A binder for this site had to suit two kinds of chemistry at once. Along the target's helices, greasy leucine, isoleucine and valine side chains lay beside tyrosines and charged groups, and covering a polar group is costly unless it gets a partner in return. The target was the outer membrane protein assembly factor BamD from an unclassified Elusimicrobiota bacterium, and the binder was a helical miniprotein of 63 residues. All structures and binding effects described here were computed, not measured.

Target sequence: MTKYFLIVLALYGGCYYLWPHFSLYKGLALTKSRSGARWVPPMEYYIGVVYYQKEDYPRAQEAFTQLLAASPTGYYVPRALIYLSDAADRTRDWDVAKAAAARYVEEFPDGKEIELMRKRLEMLKYHHP

Starting binder: MLSPEEQARAVELAARIHREYLAEGGDPRDIEELFRFARERIAGLSKETRSYVFTALFFAFLQ

Predicted starting complex, target first:
């Protein structure tokens, strides 16, 4: 069932008229069940970004957490950490927000968002020790 | 909750935004740039409608 929704989603990406309700969450579940496939990290990232844009921060947090667990070293890791820290902060999960920011600062000291992430970590530690 | 008619309008709007984005030279592989482009054009809509537009844009992006 879950892969059926994802397959329909992928095949008809430009045509959405009168679509039955599909669920990005079922797509996220499919990526979890297929975690070894090479299409999974980019799809998890995109699903997380979509949830972030929809302001569904708990689901965005879940998607990026799943991505980082399955692909701890990859192209998407620094961007996923930025999104995860922000989404977790917005869902008031301050331990996750701090951990994601701290990991970015430690692993990507030359990253483009390093100053933002250092400031975010400092503020999170101050307000939520 | 959007009605089916509101959902269809959101899908049509997403398709138009996607075409405009590409016509203006937008990178077809950059979902963040597409979403920034879309955000400016749907800011006046309800949160539910904006949410549906982003979902529809994701499908357009995948094609």
């Amino acid at each position: 069932m879950t892969k059926y929704f994802l397959i329909v989603l992928a095949l008809y990406g430009g045509c959405y008229y009168l679509w039955p309700h599909f669920s990005l969450y079922k797509g996220l579940a499919l990526t979890k069940s297929r975690s070894g496939a090479r299409w999974v990290p980019p799809m998890e990232y995109y699903i997380g970004v979509v949830y972030y844009q929809k302001e569904d921060y708990p689901r965005a947090q879940e998607a990026f957490t799943q991505l980082l667990a399955a692909s701890p070293t990859g192209y998407y890791v620094p961007r996923a950490l930025i999104y995860l820290s922000d989404a977790a902060d917005r869902t008031r999960d301050w331990d996750v927000a701090k951990a994601a920011a701290a990991r970015y600062v430690e692993e990507f000291p030359d990253g483009k968002e390093i100053e933002l992430m250092r400031k975010r970590l400092e503020m999170l530690k101050y307000h939520h020790p | 909750m959007l009605s089916p008619e509101e959902q269809a309008r959101a899908v049509e709007l997403a398709a138009r935004i996607h075409r405009e984005y590409l016509a203006e030279g937008g990178d077809p592989r950059d979902i963040e740039e597409l979403f920034r482009f879309a955000r400016e054009r749907i800011a006046g809509l309800s949160k539910e409608t904006r949410s549906y537009v982003f979902t529809a844009l994701f499908f357009a992006f995948l094609q």

Each round made substitutions in the parent sequence, meaning the best design up to that point. Substitutions always refer to the binder, which met the target through its second and third helices.

Round 1 combined E12D and F58A. E12, in the first helix, had no steady contact, while F58, in the third, lay against the target's L24, M43, Y46, I47 and V50. The variant was predicted to be a far worse binder than the parent sequence, with no reliable placement on the target. Alanine probably left that hydrophobic patch uncovered, although E12D may have contributed.

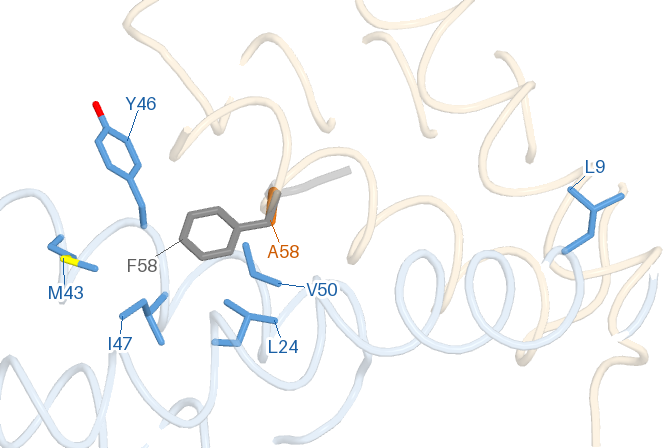
F58A near target L24, M43, Y46, I47 and V50, with the old side chain gray, the new one orange and target residues blue. Here and below, any dashes link polar atoms that lie close in one sampled model; some don't hold up in repeat predictions, and the text doesn't count them.

Round 2 examined E24A and F35L. E24, in the first helix, had no lasting contact, and F35, in the second, rested on target V49, V50 and Q53. Predicted binding was enhanced, and both substitutions were carried forward. A24 stayed out of the interface, and L35 kept V50 and Q53. Elsewhere, binder E32 reached target V49, Y52 reached P20 and F54 reached K54. The smaller leucine may have let the helices settle closer, but its effect was not separated from that of E24A.

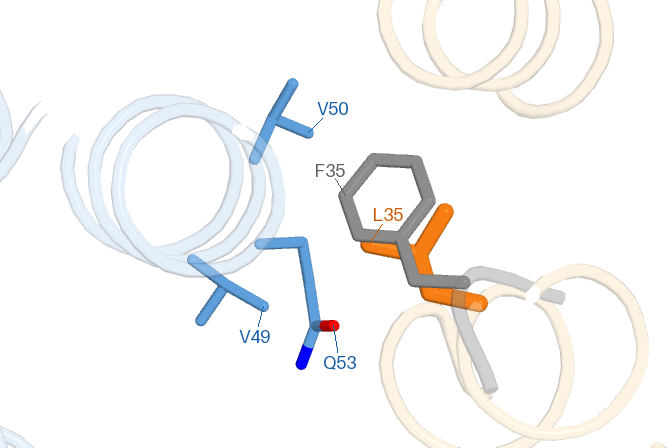
F35L beside target V49, V50 and Q53.

Round 3 tried E32I and F59E. E32, in the second helix, hydrogen-bonded to target Y45 and Y83, lay against Y45 and V49, and formed a salt bridge with R79. F59, in the third, touched target S23. With both introduced, modelled binding weakened sharply, and no convincing complex emerged. Isoleucine could not replace the carboxylate's polar bonds, and glutamate put a charge where a nonpolar ring had been. Either could have been responsible.

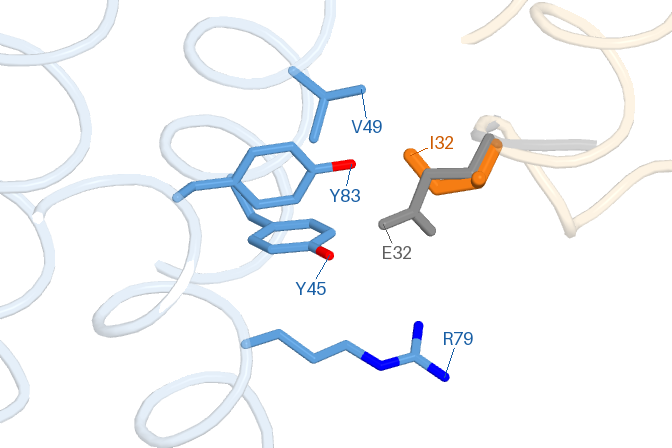
E32I overlaid on the parent's pose, with target Y45, V49, R79 and Y83.

Round 4 paired S51A with F54Y in the third helix. S51 touched target K54 and hydrogen-bonded to it, including through backbone, while F54 leaned on target Q53 and K54. The pair was predicted to leave a much poorer binder. A51 still touched K54 but lost the hydrogen bonds, and Y54 kept the old contacts. The missing bonds were the visible suspect, though tyrosine's added hydroxyl may also have fitted poorly.

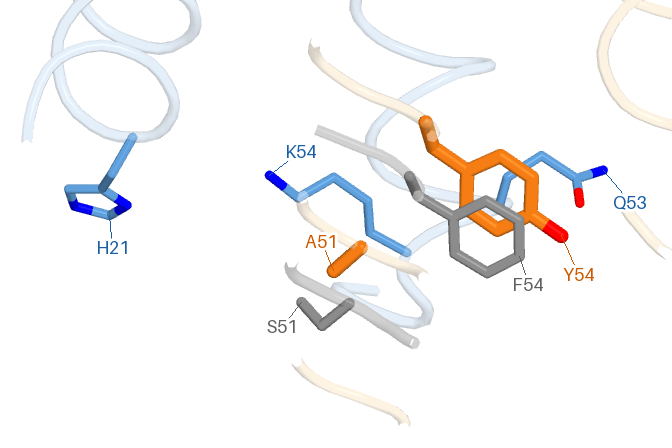
S51A and F54Y near target H21, Q53 and K54.

Round 5 brought K47R and F58W. K47, in the third helix, touched target E55 and formed a salt bridge with it, and F58 occupied the hydrophobic patch. Computed binding trailed far behind the parent's. R47 kept the salt bridge but not the packing. W58 kept most of the patch but lost Y46, and binder Y52, F61 and L62 lost their contacts with target P20, Y46 and M43, respectively. The larger ring may have propped the helix away from the surface.

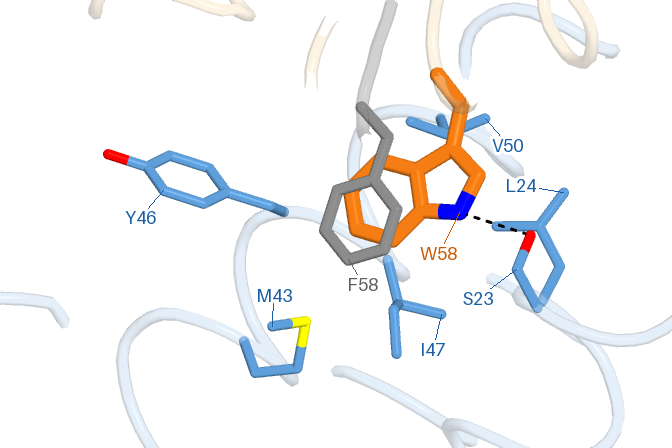
F58W among target S23, L24, M43, Y46, I47 and V50.

Round 6 made Q7W and F58T. Q7, in the first helix, only grazed target Y17, whereas F58 spanned the patch from L24 to V50. This variant was expected to bind far worse than the parent sequence and had no dependable pose. Short, polar threonine was probably a poor cover for that surface, though the bulky W7 could also have interfered.

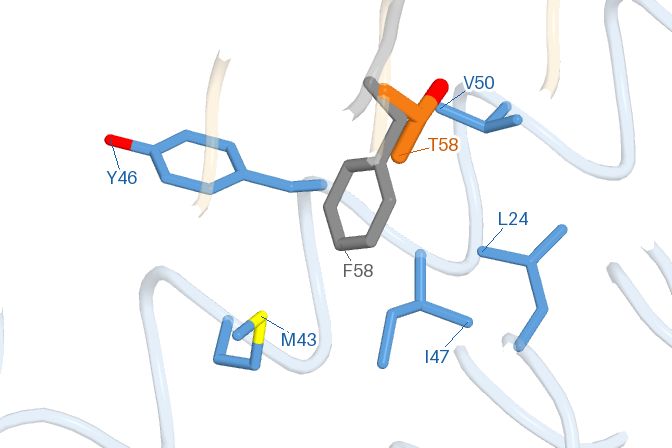
F58T overlaid on the parent's pose, with target L24, M43, Y46, I47 and V50.

Round 7 tested E32P and F59L, replacing the glutamate bonded to target Y45, R79 and Y83 and the ring touching S23. Predicted binding was greatly diminished, leaving no trustworthy arrangement to inspect. Proline removes the charge and tends to disrupt a helix, so it seemed a likelier cause than the milder F59L.

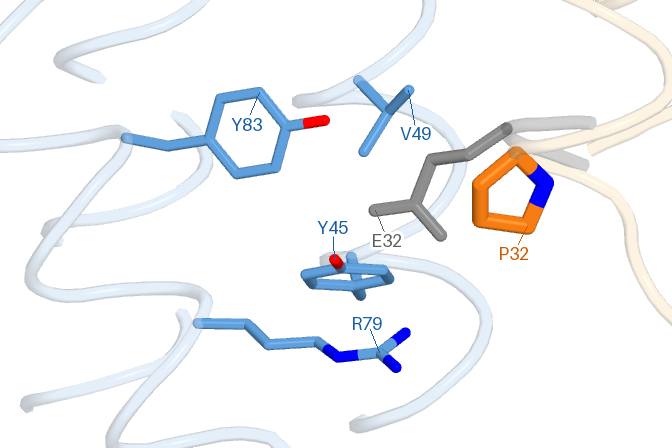
E32P overlaid on the parent's pose, with target Y45, V49, R79 and Y83.

Round 8 introduced E32A and L35F. E32 held the same tyrosines and arginine, and L35 sat on target V50 and Q53. Modelled binding weakened severely, and the binder could not be placed with confidence. Since the starting design had docked with F35, suspicion fell mainly on the loss of the carboxylate.

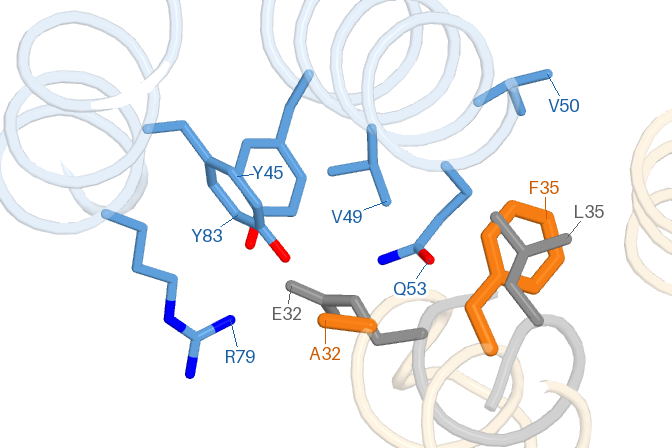
E32A and L35F with target Y45, V49, V50, Q53, R79 and Y83.

Round 9 combined E32D and F54V. E32 was bonded to target Y45, R79 and Y83, and F54 lay against Q53 and K54. The pair was predicted to make a better binder, which became the parent sequence. D32 gave up V49 but kept the hydrogen bonds and salt bridge, and V54 kept both neighbours. Binder Y52 lost target P20, and F58 lost M43. The shorter side chains apparently sufficed, but the contacts did not explain the gain.

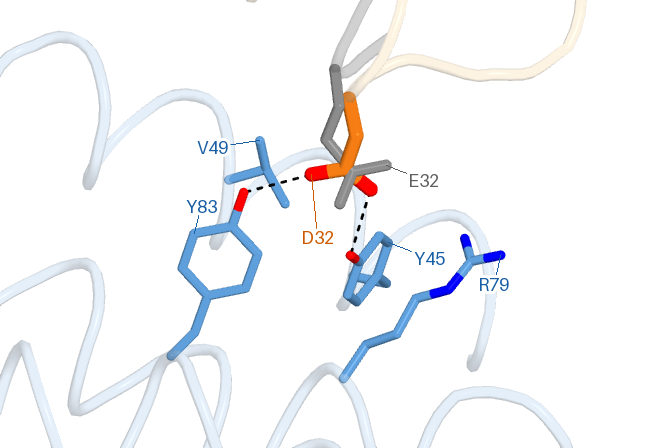
E32D among target Y45, V49, R79 and Y83.

Round 10 tried K47V and R50K in the third helix. K47 lay against target E55, and R50 formed a salt bridge with that glutamate. Predicted binding fell far short of the parent's, with no credible pose. Valine removed a positive charge near E55, while lysine kept the other but lacked arginine's reach and forked hydrogen-bonding group. Both changes could have loosened the hold.

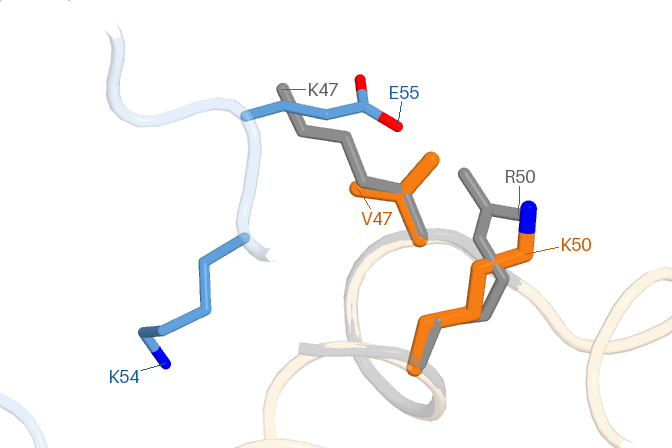
K47V and R50K overlaid on the parent's pose, with target K54 and E55.

Round 11 paired R29V with I31Y. R29, in a loop, brushed target Y46, and I31, in the second helix, nestled against Y45, Y46, V49 and V50. The variant was computed to be a far worse binder and had no reliable placement. Tyrosine may have been too large for that space, although valine could also have disturbed the loop.

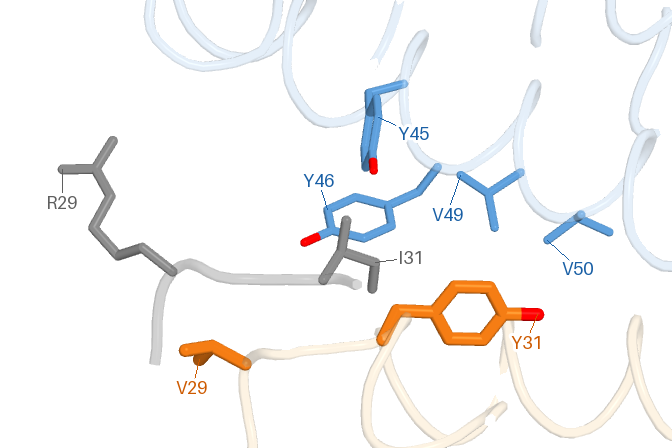
R29V and I31Y near target Y45, Y46, V49 and V50.

Round 12 examined I31M and R50M, changing the isoleucine among the target's tyrosines and valines and the arginine paired with E55. Expected binding dropped steeply, and the complex became uncertain. M50 could not form a salt bridge, and flexible M31 may have fitted less snugly than branched isoleucine. Their shares of the loss were unresolved.

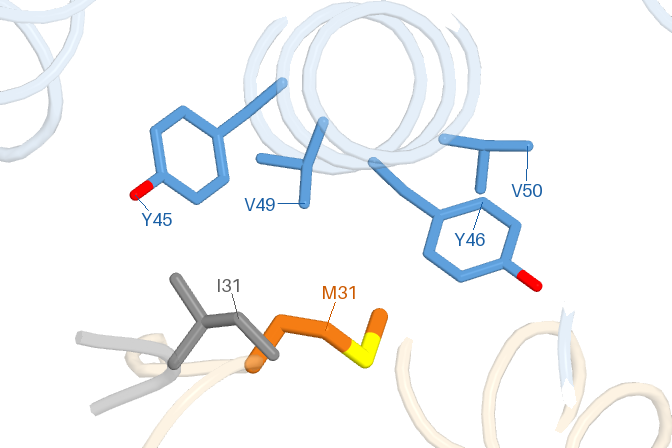
I31M beside target Y45, Y46, V49 and V50.

Round 13 made T55Y and F59N in the third helix. Both old residues touched target P20, and T55 also hydrogen-bonded to K54. With these introduced, predicted binding weakened greatly, and no convincing pose remained. Tyrosine would put its hydroxyl much farther out than threonine did, probably breaking that bond, while asparagine offered the proline little nonpolar surface.

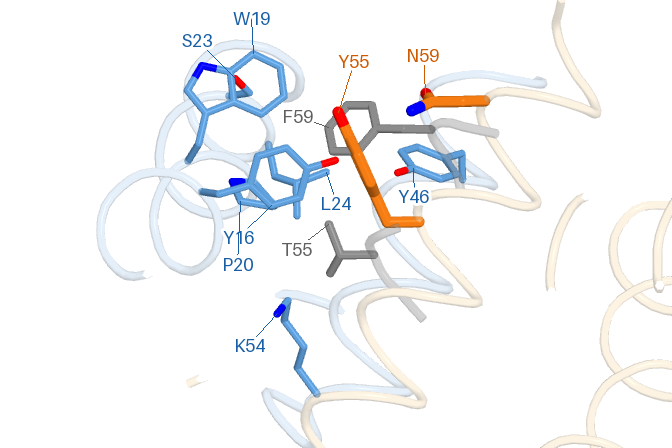
T55Y and F59N near target Y16, W19, P20, S23, L24, Y46 and K54.

Round 14 tested L2M and Y52Q. L2, near the start of the chain, had no steady contact, and Y52, in the third helix, now rested on target Y17. The pair was predicted to leave binding about the same, and the parent sequence was retained. M2 made no lasting contact either, and Q52 just grazed target P20. The ring at position 52 therefore seemed dispensable.

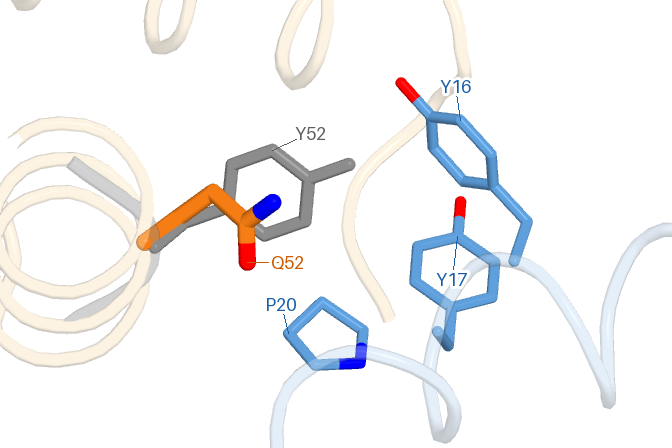
Y52Q near target Y16, Y17 and P20.

Round 15 brought D27N and V54I. D27 sat in a loop without a steady target contact, and V54 lay against target Q53 and K54. Predicted binding surpassed the parent's, and both substitutions were kept. N27 stayed out of the interface, and I54 had the same partners as valine. Its extra carbon may have better covered the nonpolar stems of those side chains, but removing the loop's charge could also have helped.

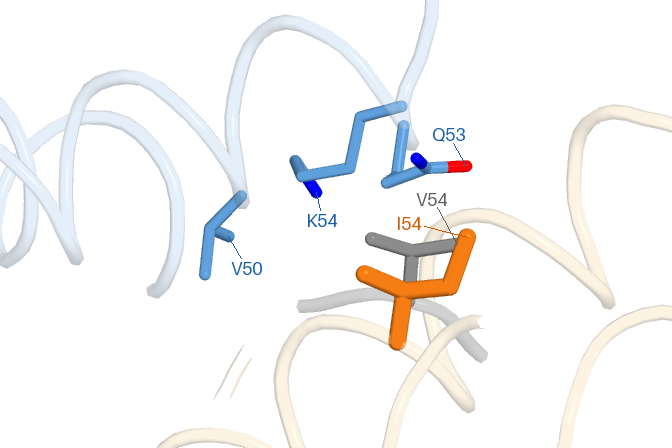
V54I beside target V50, Q53 and K54.

Round 16 combined K47F and Y52F. K47 touched target E55 and formed a salt bridge with it, while Y52 only skimmed Y16 and P20. The variant was predicted to bind far worse, and its position on the target was uncertain. Because position 52 had tolerated glutamine, the loss of K47's charge was the likelier explanation.

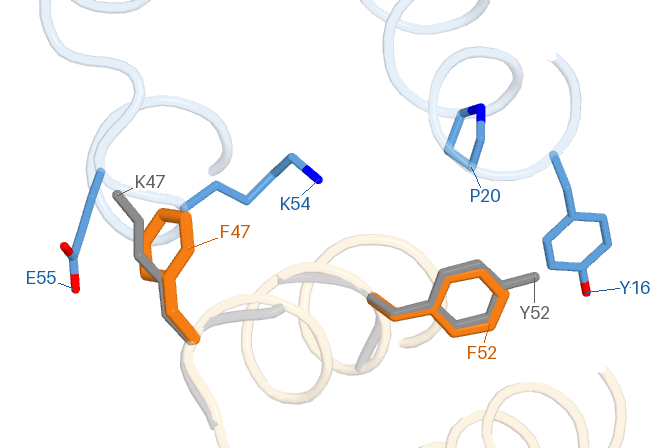
K47F and Y52F overlaid on the parent's pose, with target Y16, P20, K54 and E55.

Round 17 tried R39Q and R50E. R39, in the second helix, made only glancing contact with target Q53, and R50 was paired with E55. Computed binding was heavily diminished, with no dependable complex. R50E would have turned attraction to E55 into repulsion, which probably mattered more than the change at position 39.

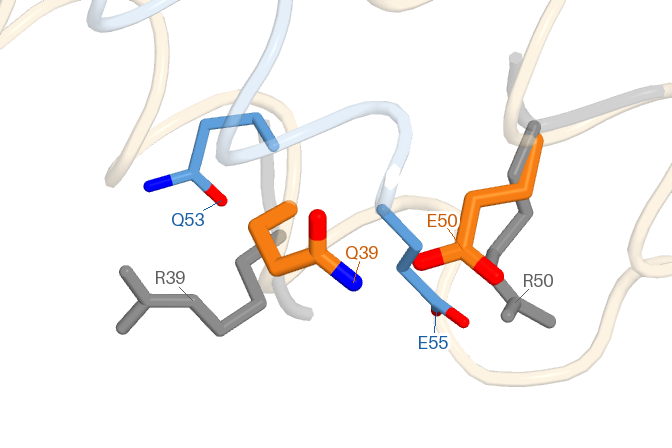
R39Q and R50E overlaid on the parent's pose, with target Q53 and E55.

Round 18 introduced D32Y and Y52G. D32 was bonded to target Y45, R79 and Y83, and Y52 lightly touched Y16 and P20. Modelled binding weakened drastically, and no reliable pose was found. As with every uncharged replacement at position 32, the salt bridge was no longer possible. Glycine may also have destabilized the third helix.

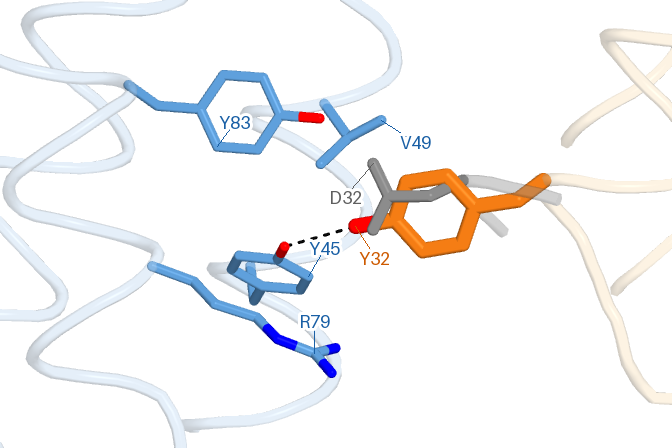
D32Y among target Y45, V49, R79 and Y83.

Round 19 paired Y52F with F58L. Y52 lay at the fringe near target Y16 and P20, and F58 covered L24, Y46, I47 and V50. The pair was predicted to leave a much poorer binder, without a credible placement. Leucine is hydrophobic but lacks the broad, flat ring, so shape probably mattered here too, though Y52F was never tested alone.

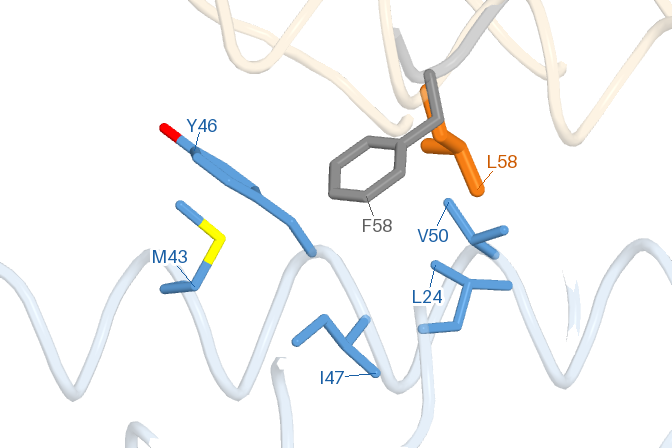
F58L overlaid on the parent's pose, with target L24, M43, Y46, I47 and V50.

The best design was the one from round 15, carrying E24A, D27N, E32D, F35L and F54I relative to the start. It was predicted to bind far better than the starting design, with a confidently modelled interface.

Final binder: MLSPEEQARAVELAARIHREYLAAGGNPRDIDELLRFARERIAGLSKETRSYVITALFFAFLQ

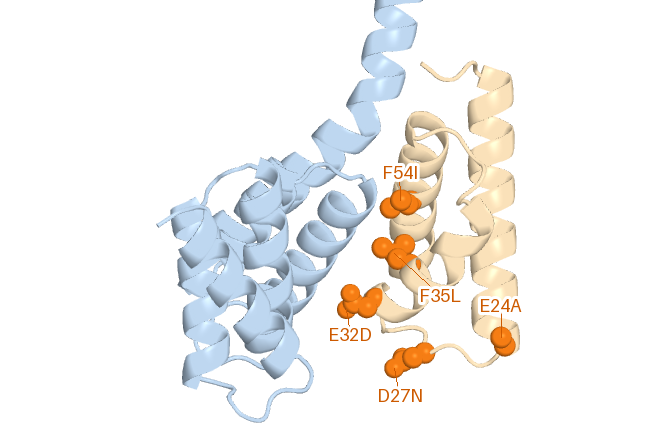
The final complex, with the target pale blue, the binder pale orange and side chains that differ from the start as orange spheres.

For this target, the predictions favored a closely fitted nonpolar centre with polar anchors around it. Binder F58 covered target L24, Y46, I47 and V50, with F61 on Y46 and L62 on M43. Compact aliphatic side chains suited the neighbouring sites: I31 on target Y45, Y46 and V49, L35 on V50 and Q53, and I54 on Q53 and K54. The favored anchors were a carboxylate at position 32 for target Y45, R79 and Y83, the small hydroxyl residues S51 and T55 for K54, and the positively charged K47 and R50 for E55.

The predictions argued against removing or reversing those charges, losing those hydroxyl bonds, or making position 58 smaller or larger. Variants that replaced I31 or F59 also fared badly, and even charge-preserving swaps at 47 and 50 appeared only in poorer designs. Because substitutions always came in pairs, each preference remains an inference, best supported at positions 32, 50 and 58, where several replacements pointed the same way.